The target is a HEPN domain-containing protein from Synechococcus.

Target sequence: MRTLSTTSDKAKLLDKARHFFVQAEARAREGNLQQAAELIVHGLHCEHRAARLGPQVLQLIKSS

Starting nanobody, numbered sequentially along its chain: EVQLLESGGGEVQPGGSLRLSCAASGFTVSDEWMSWYRQAPGKQREWVSTILDDGGTLYAESVKGRFTISRDNAKNTLYLQMSSLRAEDTAVYYCAKRLDNDDDSPENSLSWGQGTLVTVKP

Folding the sequences together gives this model.
Amino acid sequence: MRTLSTTSDKAKLLDKARHFFVQAEARAREGNLQQAAELIVHGLHCEHRAARLGPQVLQLIKSS
Amino acid sequence: EVQLLESGGGEVQPGGSLRLSCAASGFTVSDEWMSWYRQAPGKQREWVSTILDDGGTLYAESVKGRFTISRDNAKNTLYLQMSSLRAEDTAVYYCAKRLDNDDDSPENSLSWGQGTLVTVKP
């Protein structure tokens, strides 16, 4: 059984997802649609992992 | 320990069908995003299909309508039903599980099986 990660782990996963999506956009602009699709799946998986973690409460309080 | 064992590859005529299997151990297939990839000789590995933990499916455009990803949760096994096979589908097919690690490389973010060869004769 894995313990839940901290909210900073959520932010890291969301940043990793964004990185994959930026790379996917670059591959798509080059015409490499198969590589772009793979990068999108990786990014979506990072977002899925992040969604299973709790929110970053202190950052949310500061933002509001 | 995560283990993935692909099987079901072989030689087939154009237009034929095969079903690939991936027997999984060390984790529950239905809890994960499971994928099929393939690599033809001299080419980069390419993504084929993914089944999500909620049962949703995604396909590369080159295989959409011809391949179906599925799983049997009782057998903890992933499948790829391939139909209308073409010469360009010739490749080693890999079952893959996504890892929870910090690596940014797609290749290092996956645990791979040993692969099963599919040959579509010209």

All structures and binding effects described here are computed, and none has been measured.

## Step 1: Leu58 and Ser105

This step examines phenylalanine in place of the binder's Leu58 (CDR2) and aspartate in place of Ser105 (CDR3). Predicted binding is about the same, so the starting design remains the parent. That parent cannot be placed reliably on the target. In the variant, Phe58 rests against target Val41, while Asp105 finds no lasting partner.

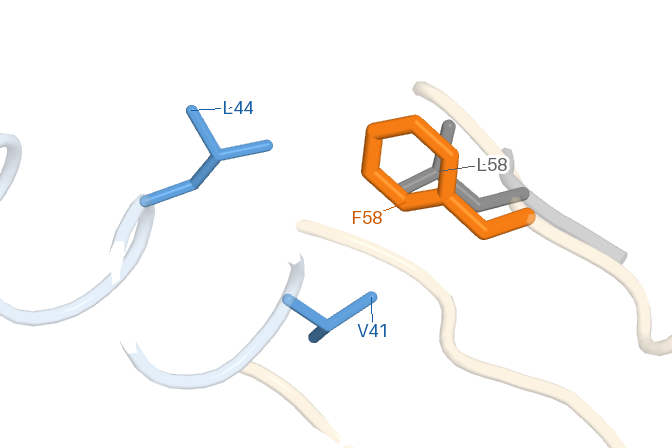
Phenylalanine in place of Leu58 near target Val41 and Leu44, with the old side chain gray, the new one orange and target residues blue. Each close-up shows one of several predicted models, with close polar atoms joined by dashes; the text follows the consensus of the predictions, so the two can differ.

## Step 2: Asp100 and Asp104

The binder bearing tyrosine in place of Asp100 and valine in place of Asp104 is predicted to underperform the parent. Both mutations remove negative charge from CDR3, but neither design has a dependable pose, so contacts cannot explain the loss.

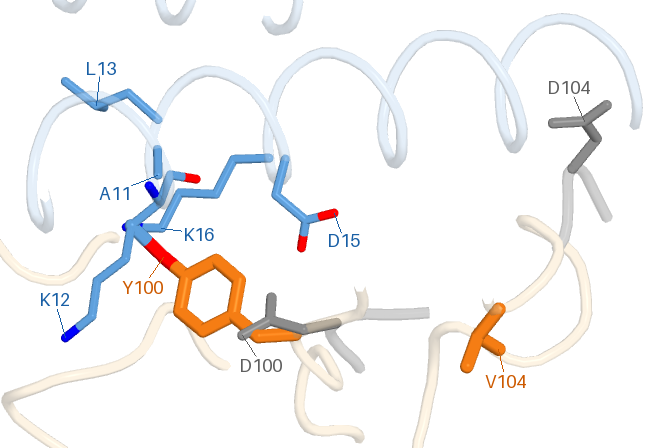
Tyrosine and valine in place of Asp100 and Asp104 near target Lys12, Asp15 and Lys16, with the old binder laid onto the new pose.

## Step 3: Asp53 and Leu58

With serine in place of Asp53 and glutamine in place of Leu58, the modelled complex seems more loosely bound. The binder's CDR2 trades a charge and a hydrophobic side chain for neutral polar groups. Its placement stays uncertain, leaving the cause open.

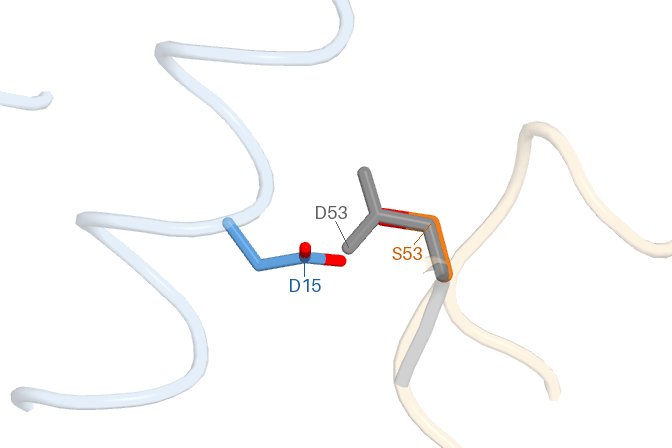
Serine in place of Asp53 near target Asp15, with the old binder laid onto the new pose.

## Step 4: Leu58

Our calculations indicate that phenylalanine in place of the binder's Leu58, on its own, is roughly neutral toward complex formation. No trustworthy binding mode emerges, which suggests that this CDR2 ring alone cannot anchor the nanobody. The starting design is still the parent.

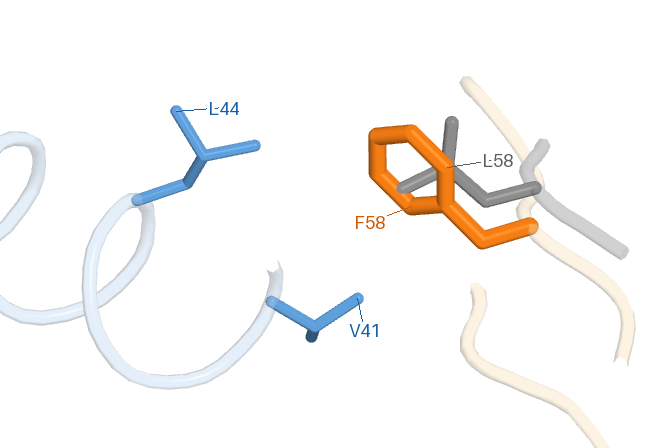
Phenylalanine in place of Leu58, with target Val41 and Leu44.

## Step 5: Arg98 and Asn101

I'd call serine in place of Arg98, paired with tryptophan in place of Asn101, a predicted loser for binding. The binder's CDR3 gives up a positive charge and gains a bulky ring. With the pose unresolved before and after, neither mutation can be singled out.

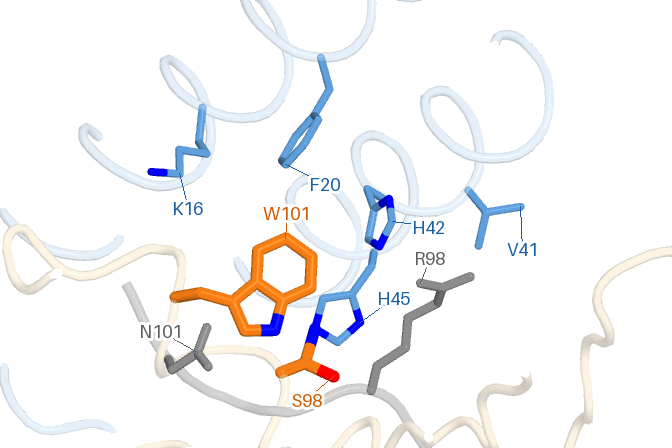
Serine and tryptophan in place of Arg98 and Asn101, with target Lys16, Phe20, Val41, His42 and His45.

## Step 6: Asp54 and Leu58

In our screen, asparagine in place of Asp54 and phenylalanine in place of Leu58, both in the binder's CDR2, are predicted to leave binding essentially unchanged. Unlike the parent, this variant can be placed: Phe58 meets target Val41, and Asn54 makes no consistent contact. The parent is retained.

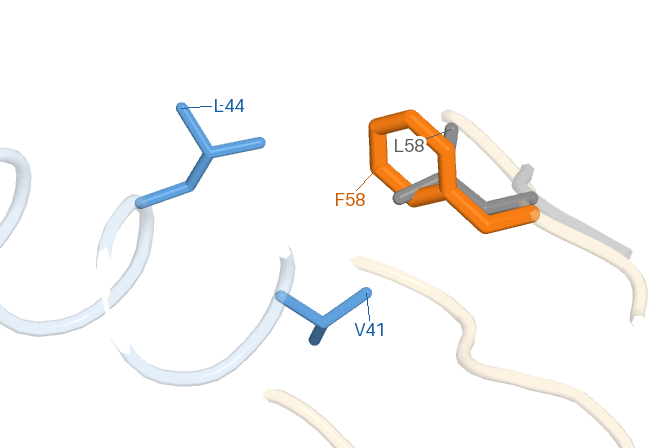
Phenylalanine in place of Leu58, beside target Val41 and Leu44.

## Step 7: Arg98

Here phenylalanine in place of Arg98, in the binder's CDR3, is examined. Predicted binding is greatly enhanced, and this design becomes the parent.

Where the arginine design has no settled pose, Phe98 lies against Val41, His42 and His45 on a target helix. A flat, nonpolar ring can cover valine's methyl groups and pack against histidine rings, whereas arginine's charge is costly to bury. The likely gain is an anchor around which the rest of the interface can form.

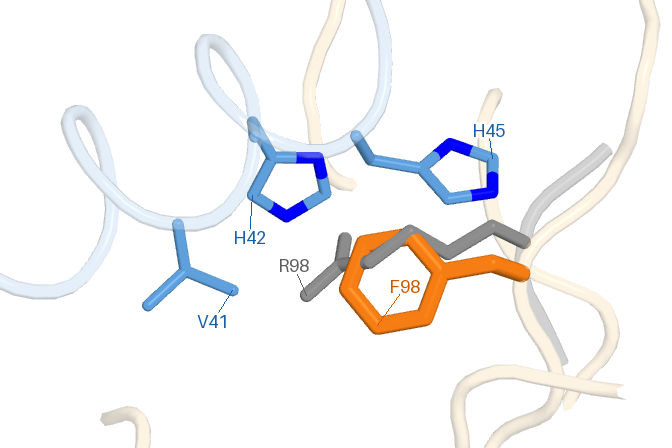
Phenylalanine in place of Arg98, with target Val41, His42 and His45.

## Step 8: Val29

The binder bearing phenylalanine in place of Val29, in CDR1, is predicted to underperform its new parent. Neither side chain holds a contact with the target, so the effect appears indirect. Binder Asp31 and Asp53 gain salt bridges to target Arg52, while Asp100 loses its own. Phe98 also leaves target Val41, and Asn101 loses a backbone hydrogen bond to target Arg49. The new ion pairs apparently do not repay those losses.

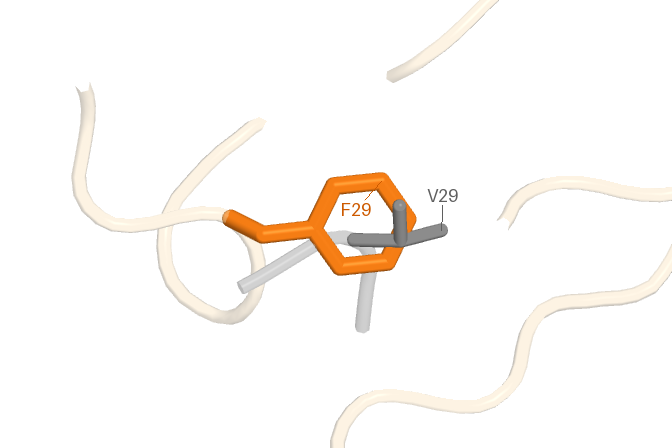
Phenylalanine in place of Val29, with no target residue near enough to draw.

## Step 9: Asp54 and Leu58

With asparagine in place of Asp54 and phenylalanine in place of Leu58, now in the Phe98 binder, the modelled complex seems more tightly bound. Both CDR2 mutations are carried forward.

Leu58 only grazes target Val41, whereas Phe58 packs against it. Position 54 has no stable contact either way. Fuller burial of Val41 is a plausible reason, though neither mutation is isolated on this parent. The same pair is neutral in step 6, so its benefit seems to depend on Phe98.

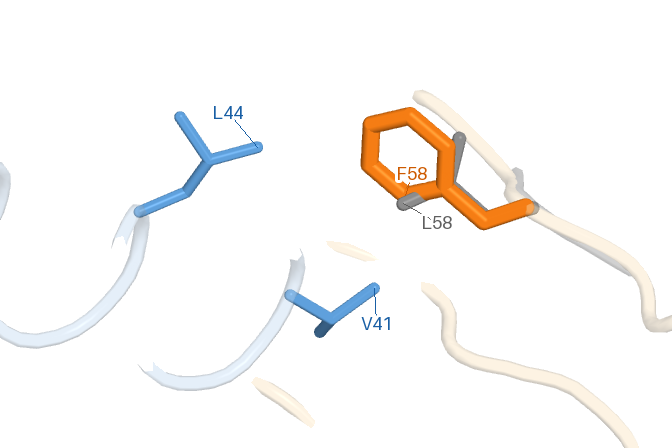
Phenylalanine in place of Leu58, near target Val41 and Leu44.

## Step 10: Asp100 and Pro106

Our calculations indicate that leucine in place of Asp100 with glutamine in place of Pro106, both in CDR3, strongly disfavors complex formation.

Binder Asp100 forms salt bridges with target Arg49 and Arg52, and both packs against Arg49 and shares a backbone hydrogen bond with it. Leucine keeps only the packing. Pro106 nestles among target Phe20, Glu38, Leu39 and His42, all of which glutamine abandons. Binder Asn101 also loses its backbone hydrogen bond to target Lys16. Lost charge pairing and the loss of a compact, loop-stiffening ring may both contribute.

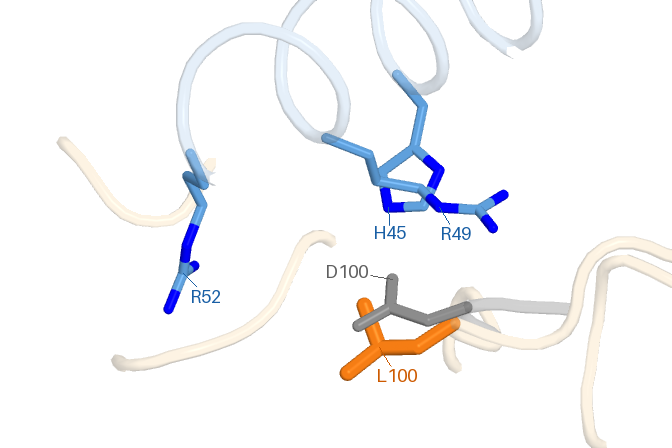
Leucine in place of Asp100, with target His45, Arg49 and Arg52.

## Step 11: Asp102 and Asp104

I'd call lysine in place of Asp102 with glutamate in place of Asp104 a loss for predicted binding. These CDR3 aspartates only brush the target, the first at Lys16 and the second at Lys16, Phe20 and Gln23. Lys102 gains a backbone hydrogen bond to target Lys16 and Glu104 leans on target His19, but Pro106 slips off target Glu38. That slip, or a positive charge beside Lys16, may outweigh the gains.

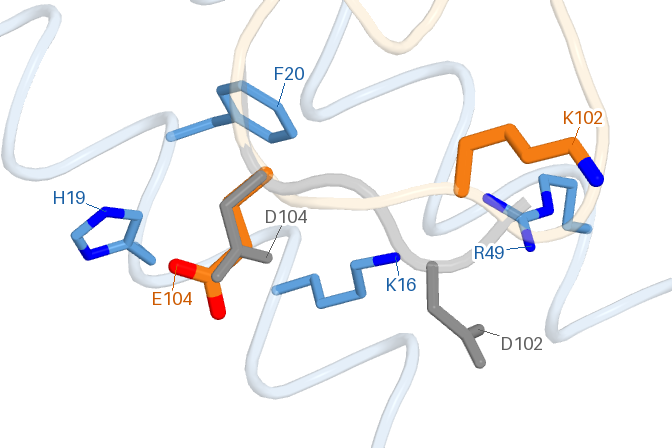
Lysine and glutamate in place of Asp102 and Asp104, with target Lys16, His19, Phe20 and Arg49.

## Step 12: Leu99

In our screen, histidine in place of the binder's Leu99 is predicted to weaken binding. Either side chain at this CDR3 position merely skims target His45 and Arg49. The differences lie elsewhere: Phe98 loses target Val41, and Pro106 loses target Glu38 and Leu39. Leucine may help shape the loop in a way that the more polar histidine cannot.

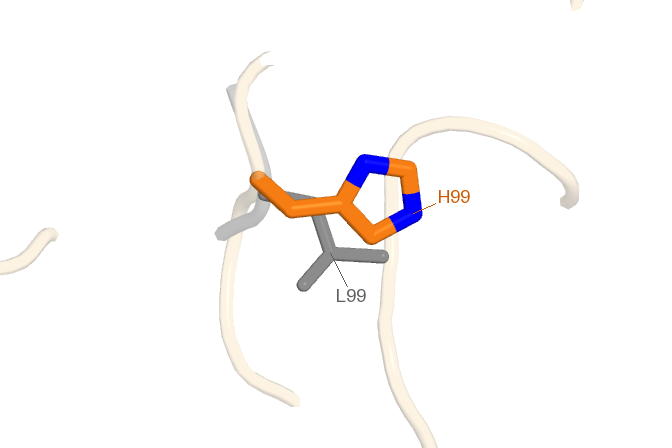
Histidine in place of Leu99, with no target residue near enough to draw.

## Step 13: Ser109

This step examines histidine in place of Ser109 in CDR3. Predicted binding is sharply diminished. The serine lightly touches target Lys16 and His42, while histidine packs against target Phe20. However, binder Asn101 and Asp103 lose their backbone hydrogen bonds to Lys16, and Pro106 loses target Glu38. The larger ring probably crowds the loop out of position.

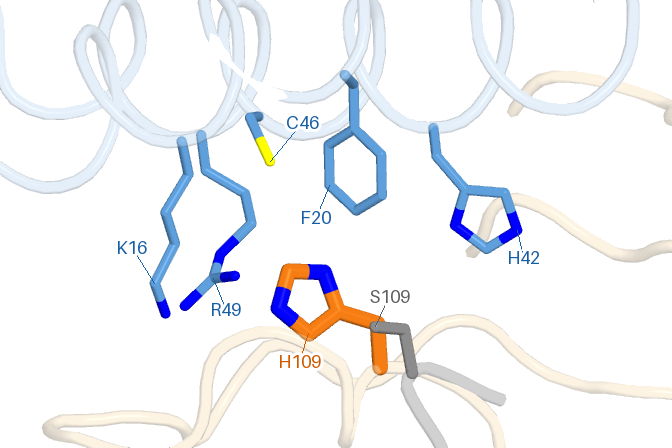
Histidine in place of Ser109, with target Lys16, Phe20, His42, Cys46 and Arg49.

## Step 14: Phe98

The binder bearing threonine in place of Phe98 is predicted to fall far short of the parent. Threonine still meets target His45 but gives up Val41 and His42. This short, polar side chain seems unable to span the patch that the ring covers.

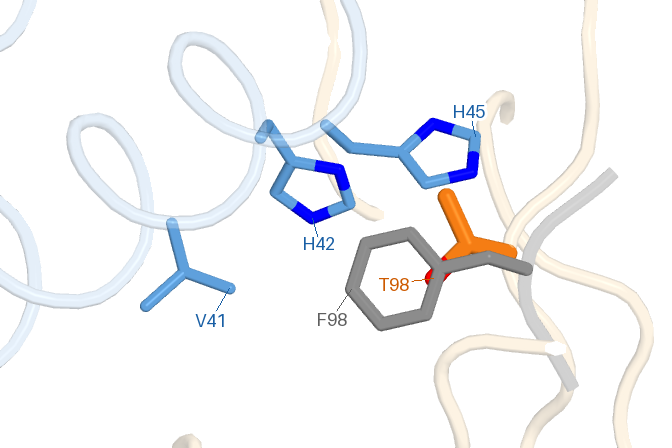
Threonine in place of Phe98, with target Val41, His42 and His45.

## Step 15: Asp103 and Asp104

With glutamate in place of Asp103 and tyrosine in place of Asp104, both in CDR3, the modelled complex seems about as tightly bound, and the parent stays. Glu103 preserves the charge and the backbone hydrogen bond to target Lys16. Tyr104 replaces glancing contacts with packing against target Lys16 and His19, yet the pair brings no clear benefit.

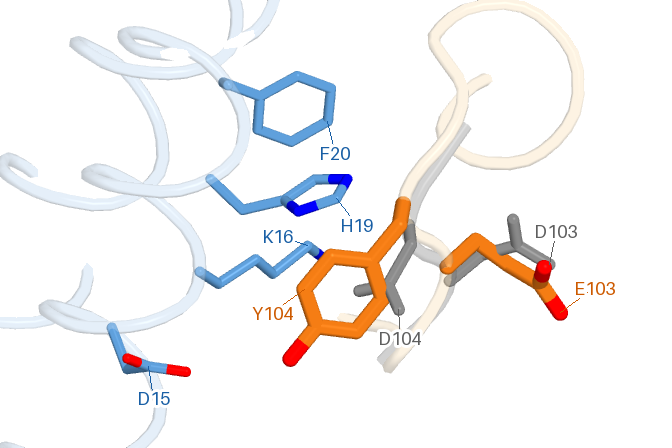
Glutamate and tyrosine in place of Asp103 and Asp104, with target Asp15, Lys16, His19 and Phe20.

## Step 16: Phe98

Our calculations indicate that serine in place of the binder's Phe98 strongly disfavors complex formation. Like threonine, it keeps target His45 and loses Val41 and His42. Binder Pro106 also parts from target Glu38. This supports the inference that the site needs a broad nonpolar surface.

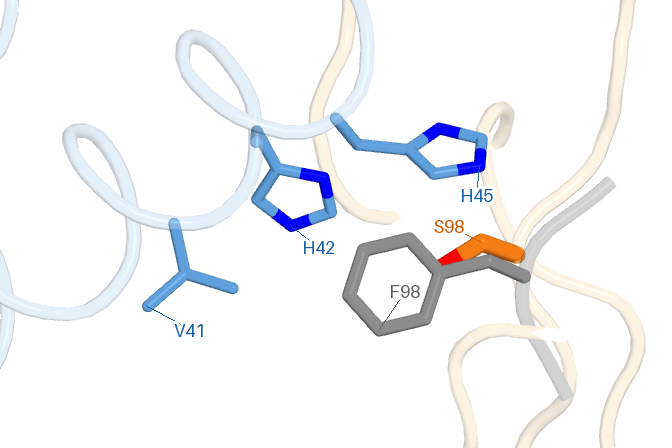
Serine in place of Phe98, with target Val41, His42 and His45.

## Step 17: Phe98 and Pro106

I'd call glutamate in place of Phe98 with threonine in place of Pro106 a heavy loss for predicted binding. Both CDR3 rings that contact target His42 are gone, and the binder can no longer be placed reliably. A carboxylate probably suits the patch around target Val41 poorly, but the two effects cannot be separated.

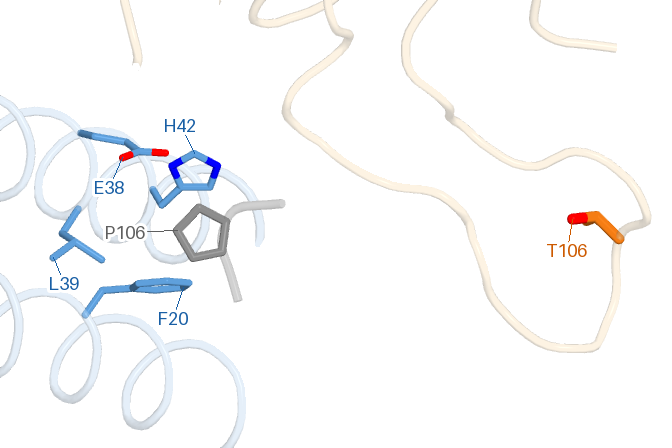
Threonine in place of Pro106 near target Phe20, Glu38, Leu39 and His42, with the variant laid onto the parent's pose.

## Step 18: Trp33

In our screen, tyrosine in place of Trp33, in CDR1, is predicted to weaken binding. Tryptophan spans target Val41, Leu44, His45 and His48, and tyrosine retains all but Val41. Binder Phe58 picks up target Leu44, while Pro106 loses target Glu38 and Leu39. The larger indole seems to cover this helix face better.

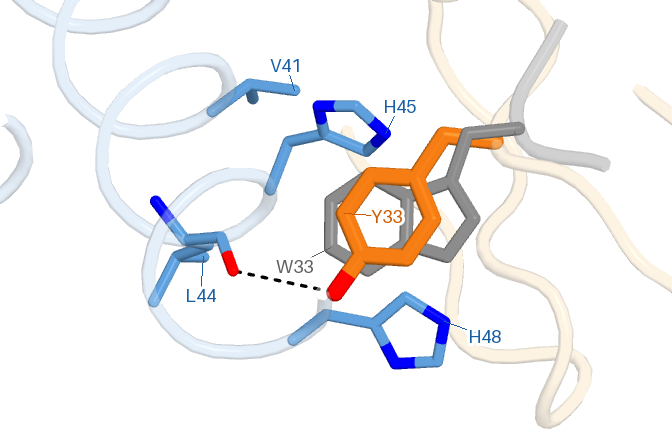
Tyrosine in place of Trp33, with target Val41, Leu44, His45 and His48.

## What the predictions favor

The best design comes from step 9, with asparagine in place of Asp54 and phenylalanine in place of both Leu58 and Arg98. It has a confidently modelled interface and is predicted to bind far better than the start.

Final sequence: EVQLLESGGGEVQPGGSLRLSCAASGFTVSDEWMSWYRQAPGKQREWVSTILDNGGTFYAESVKGRFTISRDNAKNTLYLQMSSLRAEDTAVYYCAKFLDNDDDSPENSLSWGQGTLVTVKP

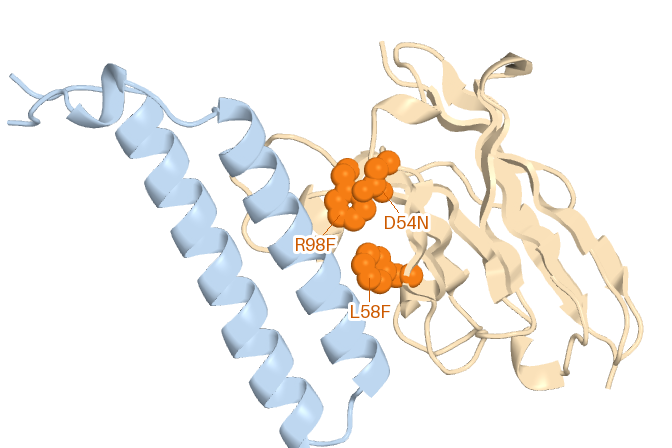
The whole final complex, with the target pale blue, the binder pale orange and side chains that differ from the start as orange spheres.

Above all, the predictions favor aromatic cover for the target helix from Val41 to His48. Binder Phe98 has the strongest support, followed by Trp33. Phe58 joins them at Val41, though its benefit is seen only alongside Asn54 and Phe98.

In CDR3, they favor an acidic Asp100 facing target Arg49 and Arg52, and a compact Pro106 against target Phe20, Glu38, Leu39 and His42, although both are tested only in paired mutations. Leu99 and a small Ser109 appear to support the loop, which ties to target Lys16 through backbone hydrogen bonds at Asn101 and Asp103.

The modelled interface also includes framework hydrogen bonds that no step tests: binder Tyr37 to target Glu38, and binder Glu46, Trp47 and Ser62 to target Gln34. In CDR2, Asp53 hydrogen bonds to target His48.

The predictions argue against small polar or charged residues at binder position 98, added bulk at 29 or 109, and mutations that gain a peripheral contact while loosening Phe98 or Pro106.